Scientist: The target is a bacterial glutaredoxin: MDVNERIKAVLAEHPIVLFMKGTPEFPMCGFSSRAAQALNESHAQFHAVNVLADPEIRAALPHYANWPTFPQLFIQGELIGGCDIVEDLKASGELARMAADVAGASHA

The starting nanobody, numbered sequentially like the target, is: QVQLVETGGGLVQPGGSLRLSCTASGFTKYPLSEHWVRQAPGKGLEWLSGINLTNGRIFYADSVKGRFTISRDNAKNTLYLQMNSLQPDDTAVYFCAKGYSFRRPGNFGYWGQGTQVTVSS

Co-folded model of the target and the binder:
Amino acid sequence: MDVNERIKAVLAEHPIVLFMKGTPEFPMCGFSSRAAQALNESHAQFHAVNVLADPEIRAALPHYANWPTFPQLFIQGELIGGCDIVEDLKASGELARMAADVAGASHA
Amino acid sequence: QVQLVETGGGLVQPGGSLRLSCTASGFTKYPLSEHWVRQAPGKGLEWLSGINLTNGRIFYADSVKGRFTISRDNAKNTLYLQMNSLQPDDTAVYFCAKGYSFRRPGNFGYWGQGTQVTVSS
Repeated sequence: MDVNERIKAVLAEHPIVLFMKGTPEFPMCGFSSRAAQALNESHAQFHAVNVLADPEIRAALPHYANWPTFPQLFIQGELIGGCDIVEDLKASGELARMAADVAGASHA
Repeated sequence: QVQLVETGGGLVQPGGSLRLSCTASGFTKYPLSEHWVRQAPGKGLEWLSGINLTNGRIFYADSVKGRFTISRDNAKNTLYLQMNSLQPDDTAVYFCAKGYSFRRPGNFGYWGQGTQVTVSS
């Protein structure tokens, strides 16, 4: 499967996706750690993709998203931002609201 | 105090064009998505177009692709909607909104008051 199709598939399957260096349990980059922590503190259920374990995604995602750095947070298939944006949204309470809205929308 | 103000609505003949403007004030930098949404008489909200300010991506509803163009002047903090080939069923109140990049009007946290567009001979 083409790497862009793999990215689309992950984003289609999971309402909230964080592409990060490492995992939320064992982050490998301070920016990735802070983004994962902000999501956890906002009580967001999210899927993490460890780009250090997937070099094709790591190489492709910046062009796919038109965003050059990691981490990258996606909600319902759309790029929200990296670490600084995620932390600002957490601080304003918007991140928790966005996560709750997505969880409500996923009930069928 | 954050505010979104739409201008540019009015009466136009079928086949005509209008350009809507939305000026944002009081926002620091969030939320980072901006959208145009309309509500026709007796109908629900219809998302039309959006821009993700994080990465510059632009999106359109299928119903307006090829006729409407979203754009932004970052220096003026102003969002535009160029509407061409207008038809009577484009008659609606047009809103700008800021929120998530979800294309779902119920999830937008900030809205303008709207501007009326009427397409009629």

Every structure and binding outcome here is computed, and nothing is measured.

Trial 1 makes K29D and N107F in the binder. Lys29 forms a salt bridge with target Asp88, while Asn107 grazes target Arg97 and Asp101. What happens?

Colleague: The pair is predicted to impair binding, so the start remains the reference, our best design so far. No reliable pose emerges, but an aspartate facing Asp88 plausibly turns attraction into repulsion.

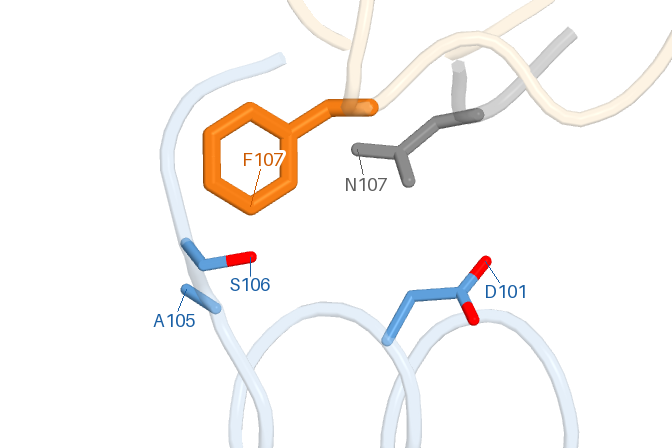
N107F near target Asp101, Ala105 and Ser106, with the old side chain gray, the new one orange and target residues blue. Only one of the repeated predictions is pictured each time, with dashes for its possible hydrogen bonds; the discussion ignores those that don't recur across predictions.

Scientist: What about Y100R and R104L in CDR3? Tyr100 rests against target Met98, and Arg104 brushes target Gln76.

Colleague: A predicted loss, with the binder's placement uncertain. Charged arginine may be a poor partner for the nonpolar methionine, though either mutation could be responsible.

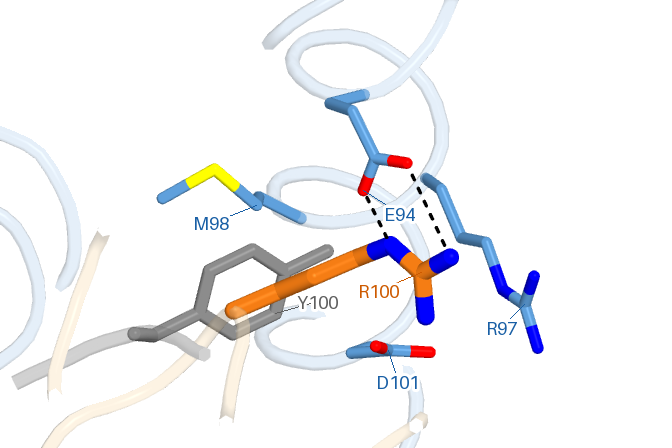
Y100R beside target Glu94, Arg97, Met98 and Asp101.

Scientist: Trial 3 pairs N52S with R57L in CDR2. Asn52 and Arg57 hydrogen-bond to the target backbone at Leu79 and Tyr64, respectively.

Colleague: That is expected to hurt. The new contacts are unclear, but serine may be too short to reach Leu79, and leucine's side chain cannot hydrogen-bond.

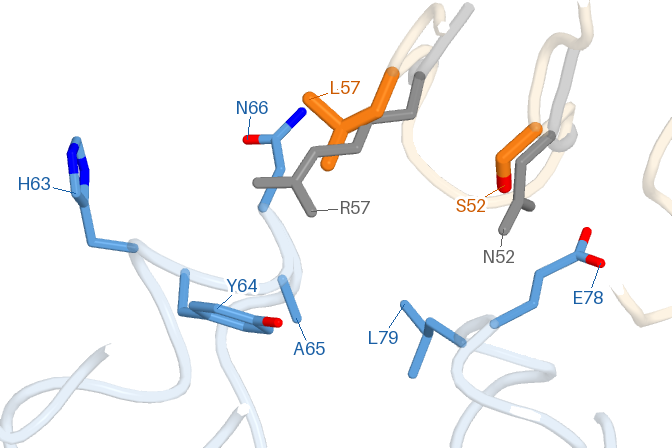
R57L and N52S with target residues including Tyr64, Ala65, Glu78 and Leu79.

Scientist: And N55Y with Y110N? Asn55 hydrogen-bonds to target Ala65's backbone, uses its own backbone to bond with target Asn66, and nestles against Asn66 and Leu79. Tyr110 only skims target Glu94.

Colleague: The predicted loss is large, and there is no dependable pose. A bulky ring probably cannot fit where the small amide both packs and bonds.

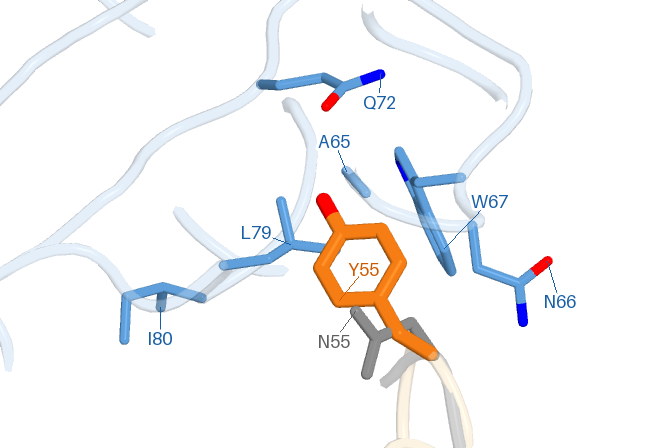
N55Y overlaid on the reference pose, near target Ala65, Asn66 and Leu79.

Scientist: Trial 5 combines K29F and N52R, changing the binder's partners for target Asp88 and the Leu79 backbone.

Colleague: Together they are predicted to impair binding severely. The geometry is unresolved, but phenylalanine cannot keep the salt bridge, and arginine may be too long for a close backbone contact.

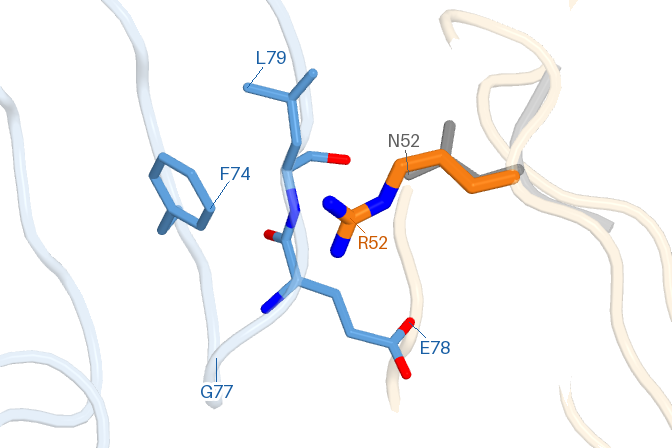
N52R overlaid on the reference pose, near target Phe74, Gly77, Glu78 and Leu79.

Scientist: How do L32V and Y100I fare? Leu32 lightly touches target Ile85, and Tyr100 lies on target Met98.

Colleague: Predicted binding is about unchanged, so the reference stays. Val32 and Ile100 both pack against Met98, while binder Tyr30 loses its packing with target Leu89. Aliphatic side chains seem able to cover the methionine too, at least in this combination.

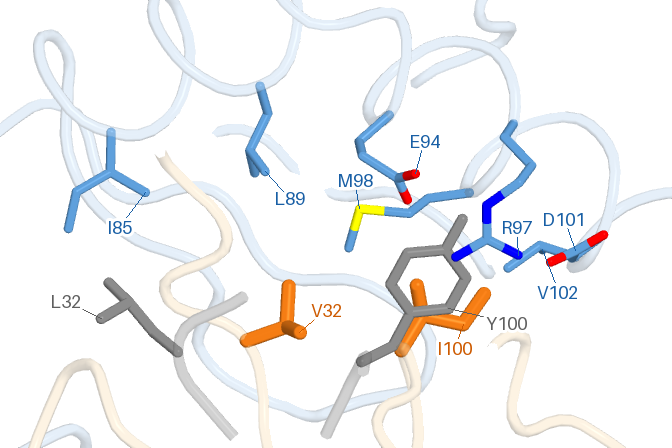
Y100I and L32V with target residues including Ile85, Leu89 and Met98.

Scientist: Trial 7 makes N52D and N55S, at the asparagines that bond to the target backbone at Leu79 and Ala65.

Colleague: This is expected to hurt badly, and the binder has no settled placement. Aspartate cannot donate a side-chain hydrogen bond and could repel nearby target Glu78, while serine has less reach than asparagine.

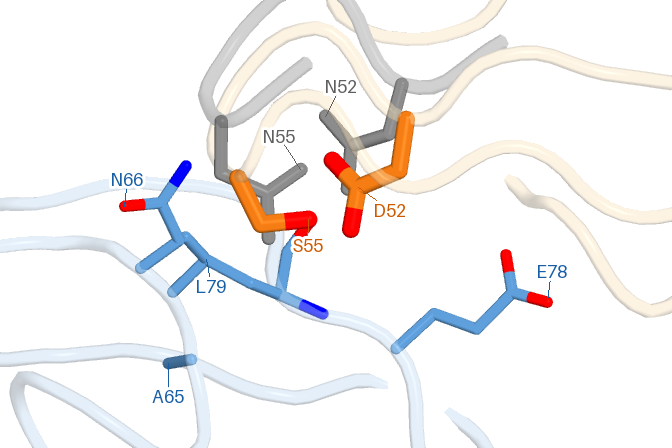
N55S and N52D overlaid on the reference pose, near target Ala65, Asn66, Glu78 and Leu79.

Scientist: Next are T54I and Y100M. Thr54 sits against target Trp67 and Leu79 and hydrogen-bonds to the Ile80 backbone. Tyr100 covers target Met98.

Colleague: They bring a predicted loss, without a trustworthy pose. Isoleucine keeps threonine's branching but lacks its hydroxyl, which may matter, although Y100M could also contribute.

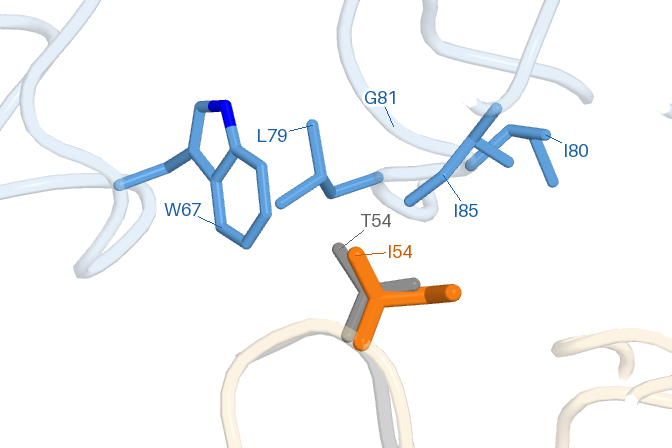
T54I among target Trp67, Leu79, Ile80, Gly81 and Ile85.

Scientist: What of T54S, at that same threonine, with S101K? Binder Ser101 has no consistent target contact.

Colleague: These are also predicted to impair binding, with the contacts uncertain. Serine keeps the hydroxyl but drops the methyl, so packing might suffer. The lysine's effect cannot be separated out.

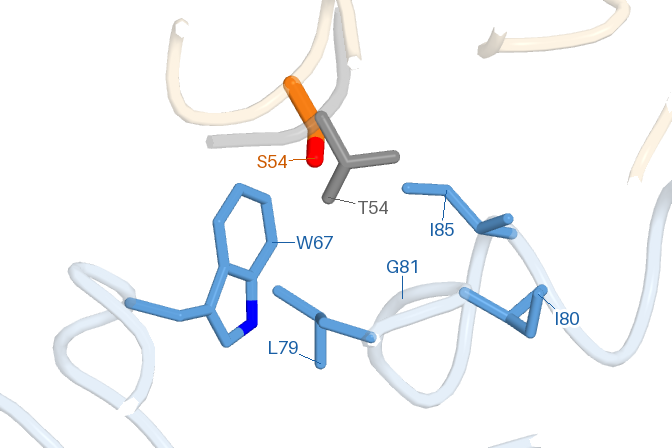
T54S overlaid on the reference pose, near target Trp67, Leu79 and Ile80.

Scientist: Trial 10 joins T54S to K29Y, altering the threonine beside target Trp67 and the lysine paired with target Asp88.

Colleague: Here the predicted loss is large. No clear pose is available, but removing the salt bridge may compound thinner packing at binder position 54.

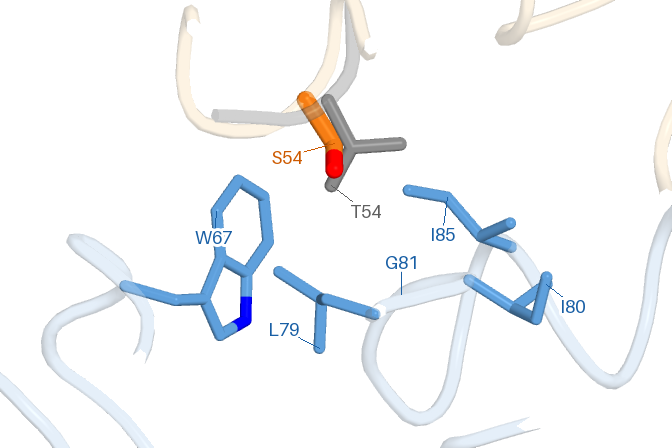
T54S from trial 10 overlaid on the reference pose, near target Trp67, Leu79 and Ile80.

Scientist: What about R57F and G106S? Arg57 bonds to target Tyr64's backbone, and Gly106 has no regular partner.

Colleague: They are predicted to improve binding, and both enter the reference. Phe57 trades the hydrogen bond for packing against target Ala65 and Asn66, while binder Ser106 makes no lasting contact. This patch may prefer an uncharged neighbor, though neither mutation is isolated, and Leu57 earlier lost alongside N52S.

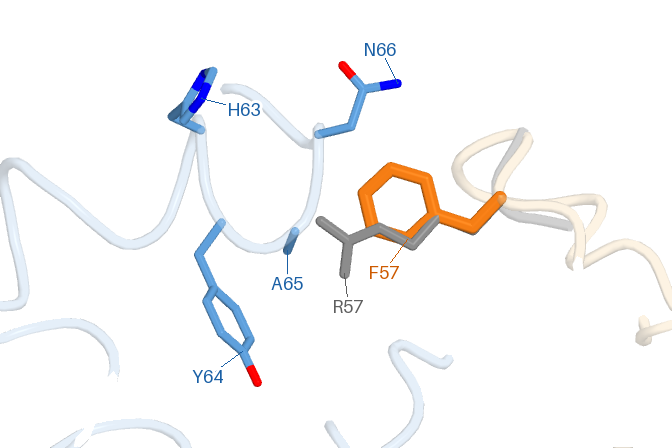
R57F beside target His63, Tyr64, Ala65 and Asn66.

Scientist: Trial 12 makes F57V and S101R. Phe57 lies against target Ala65 and Asn66, and Ser101 now grazes target Gln76.

Colleague: A predicted gain, and this becomes the reference. The pose shifts, with Val57 just brushing Ala65 and Arg101 bonding through its backbone to target Glu78. Binder Tyr100 adds packing with target Glu78 and Ile80, while binder Phe102 exchanges packing on Glu78 for target Ile75. The benefit may come from reseating CDR3.

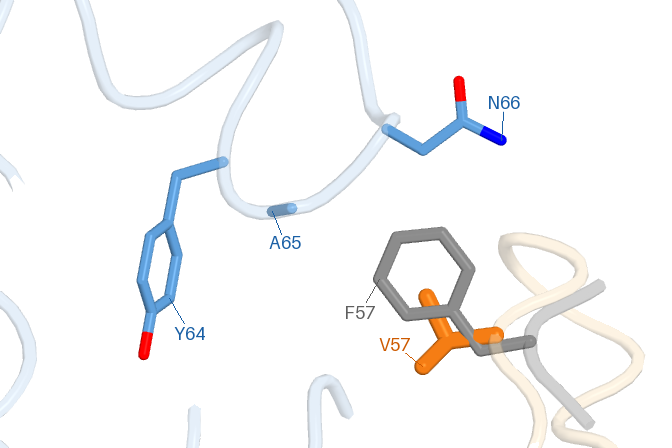
F57V beside target Tyr64, Ala65 and Asn66.

Scientist: And V57R with N107R? Val57 has that faint contact with target Ala65, and Asn107 now has no stable partner.

Colleague: That pair is expected to hurt, so it is dropped. Arg57 regains the bond to target Tyr64, and Arg107 forms a salt bridge with target Asp101. But the pose shifts: binder Ser33 and Tyr100 lose contacts with target Glu78, and binder Tyr30 leaves target Glu94. The rearrangement may cost more than the new bonds supply.

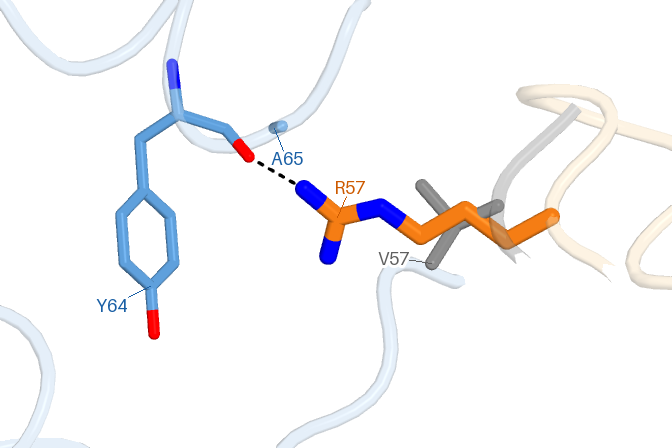
V57R beside target Tyr64 and Ala65.

Scientist: Trial 14 has P31F and F102T. Pro31 rests on target Ile85. Phe102 contacts target Ile75, Gln76, Ile80, Met98 and Val102, and its backbone bonds to Glu78.

Colleague: A large predicted loss follows. Phe31 still meets Ile85, but Thr102 merely skims Gln76. Binder Arg103 also loses a salt bridge with target Asp101, and Tyr100 its packing on Glu78. Most likely, threonine is too small and polar for the hydrophobic patch the ring covered.

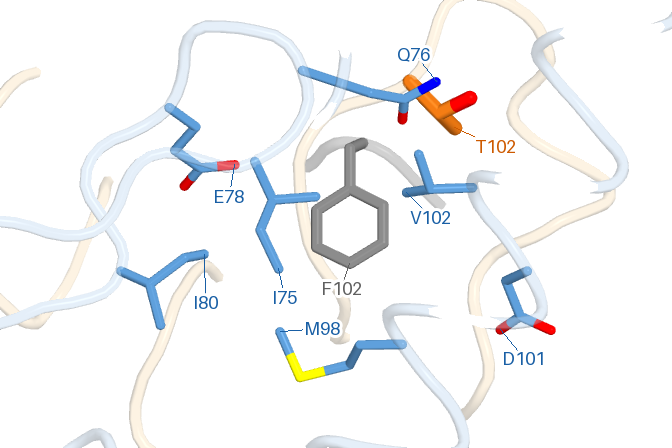
F102T with target residues including Ile75, Gln76, Ile80, Met98 and Val102.

Scientist: How about R101G and N107R? Arg101's backbone bonds to target Glu78, while Asn107 has no persistent contact.

Colleague: They are expected to help greatly, giving a new reference. Gly101 makes no lasting contact, and Arg107 only grazes target Arg97 and Asp101, so their own contacts do not explain it. Elsewhere, binder Tyr30 gains a hydrogen bond to target Asp88, and binder Tyr100 gains packing with target Glu94 and a backbone bond to Arg97, while some other contacts disappear. Glycine's flexibility may let CDR3 settle better, but the gain belongs to the pair.

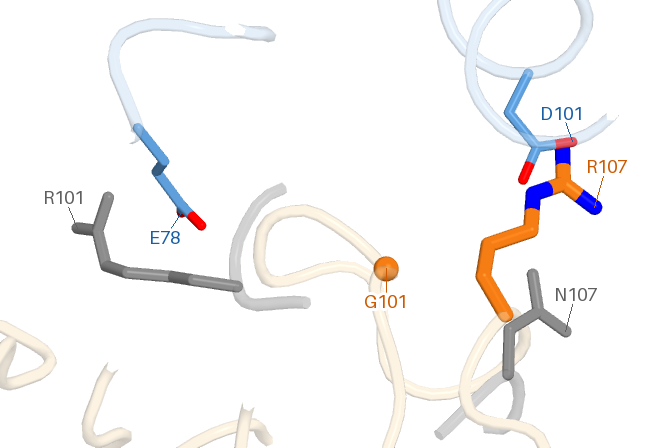
N107R and R101G with target Glu78 and Asp101.

Scientist: Trial 16 makes Y30K and R107G. Tyr30 lies across target Ile85, Asp88 and Leu89, hydrogen-bonding to Asp88. Arg107 lightly touches target Arg97 and Asp101.

Colleague: These are predicted to impair binding sharply, leaving no reliable pose. Lysine could pair with Asp88, but probably cannot replace a broad ring against that helix. The extra glycine might also loosen CDR3.

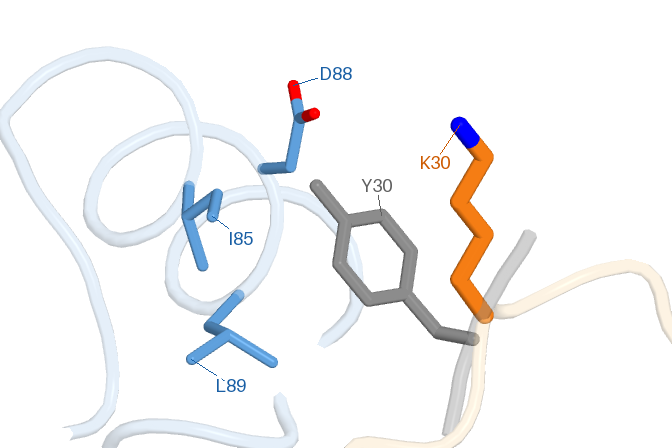
Y30K beside target Ile85, Asp88 and Leu89.

Scientist: What about T54Q and Y100M? Thr54 rests against target Trp67. Tyr100 packs with target Glu94 and Met98, and its backbone bonds to Arg97.

Colleague: The predicted loss is large, and the reference stands. The placement is uncertain, but glutamine may crowd Trp67, and flexible methionine may cover the helix less well than tyrosine.

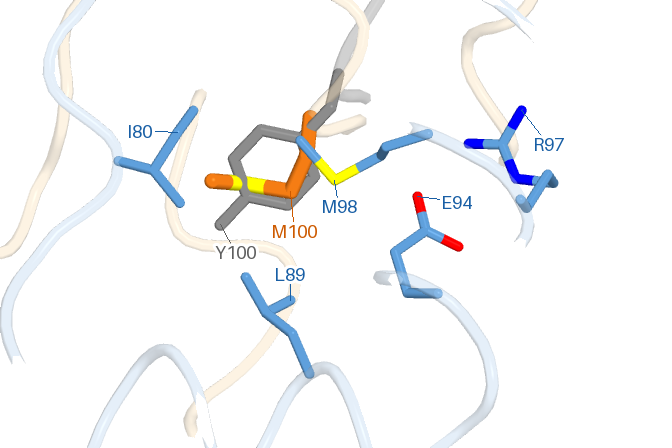
Y100M among target Ile80, Leu89, Glu94, Arg97 and Met98.

Scientist: Which design is best overall?

Colleague: The one from trial 15, a large predicted gain over the start, with a confidently modelled interface. It carries R57V, S101G, G106S and N107R: QVQLVETGGGLVQPGGSLRLSCTASGFTKYPLSEHWVRQAPGKGLEWLSGINLTNGVIFYADSVKGRFTISRDNAKNTLYLQMNSLQPDDTAVYFCAKGYGFRRPSRFGYWGQGTQVTVSS

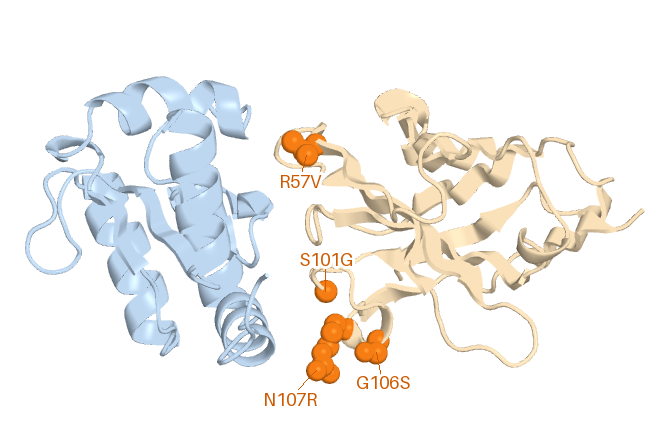
The final complex, with the target pale blue, the binder pale orange and side chains that differ from the start as orange spheres.

Scientist: So what does this target want from a binder?

Colleague: The predictions favor aromatic cover for its nonpolar surfaces: binder Phe102 over target Ile75, Ile80, Met98 and Val102, and binder Tyr30 along target Ile85, Asp88 and Leu89. Binder Tyr100 suits Met98, though isoleucine is tolerated alongside L32V.

In CDR2, they favor compact polar residues, with Asn52 and Asn55 bonding to the target backbone and Thr54 against target Trp67. Binder Phe59 packs against target Glu78, binder Arg103 forms a salt bridge with it, and binder Arg104 bonds to target Asp101's backbone. The favored combination also keeps binder Lys29 and has an uncharged residue at 57, glycine at 101 and arginine at 107.

Because the mutations come in pairs, these individual preferences remain inferences. The predictions argue against replacing the binder's rings at 30 and 102 with small or charged side chains, altering its residues at 52, 54 and 55, or putting arginine at 57 or 100.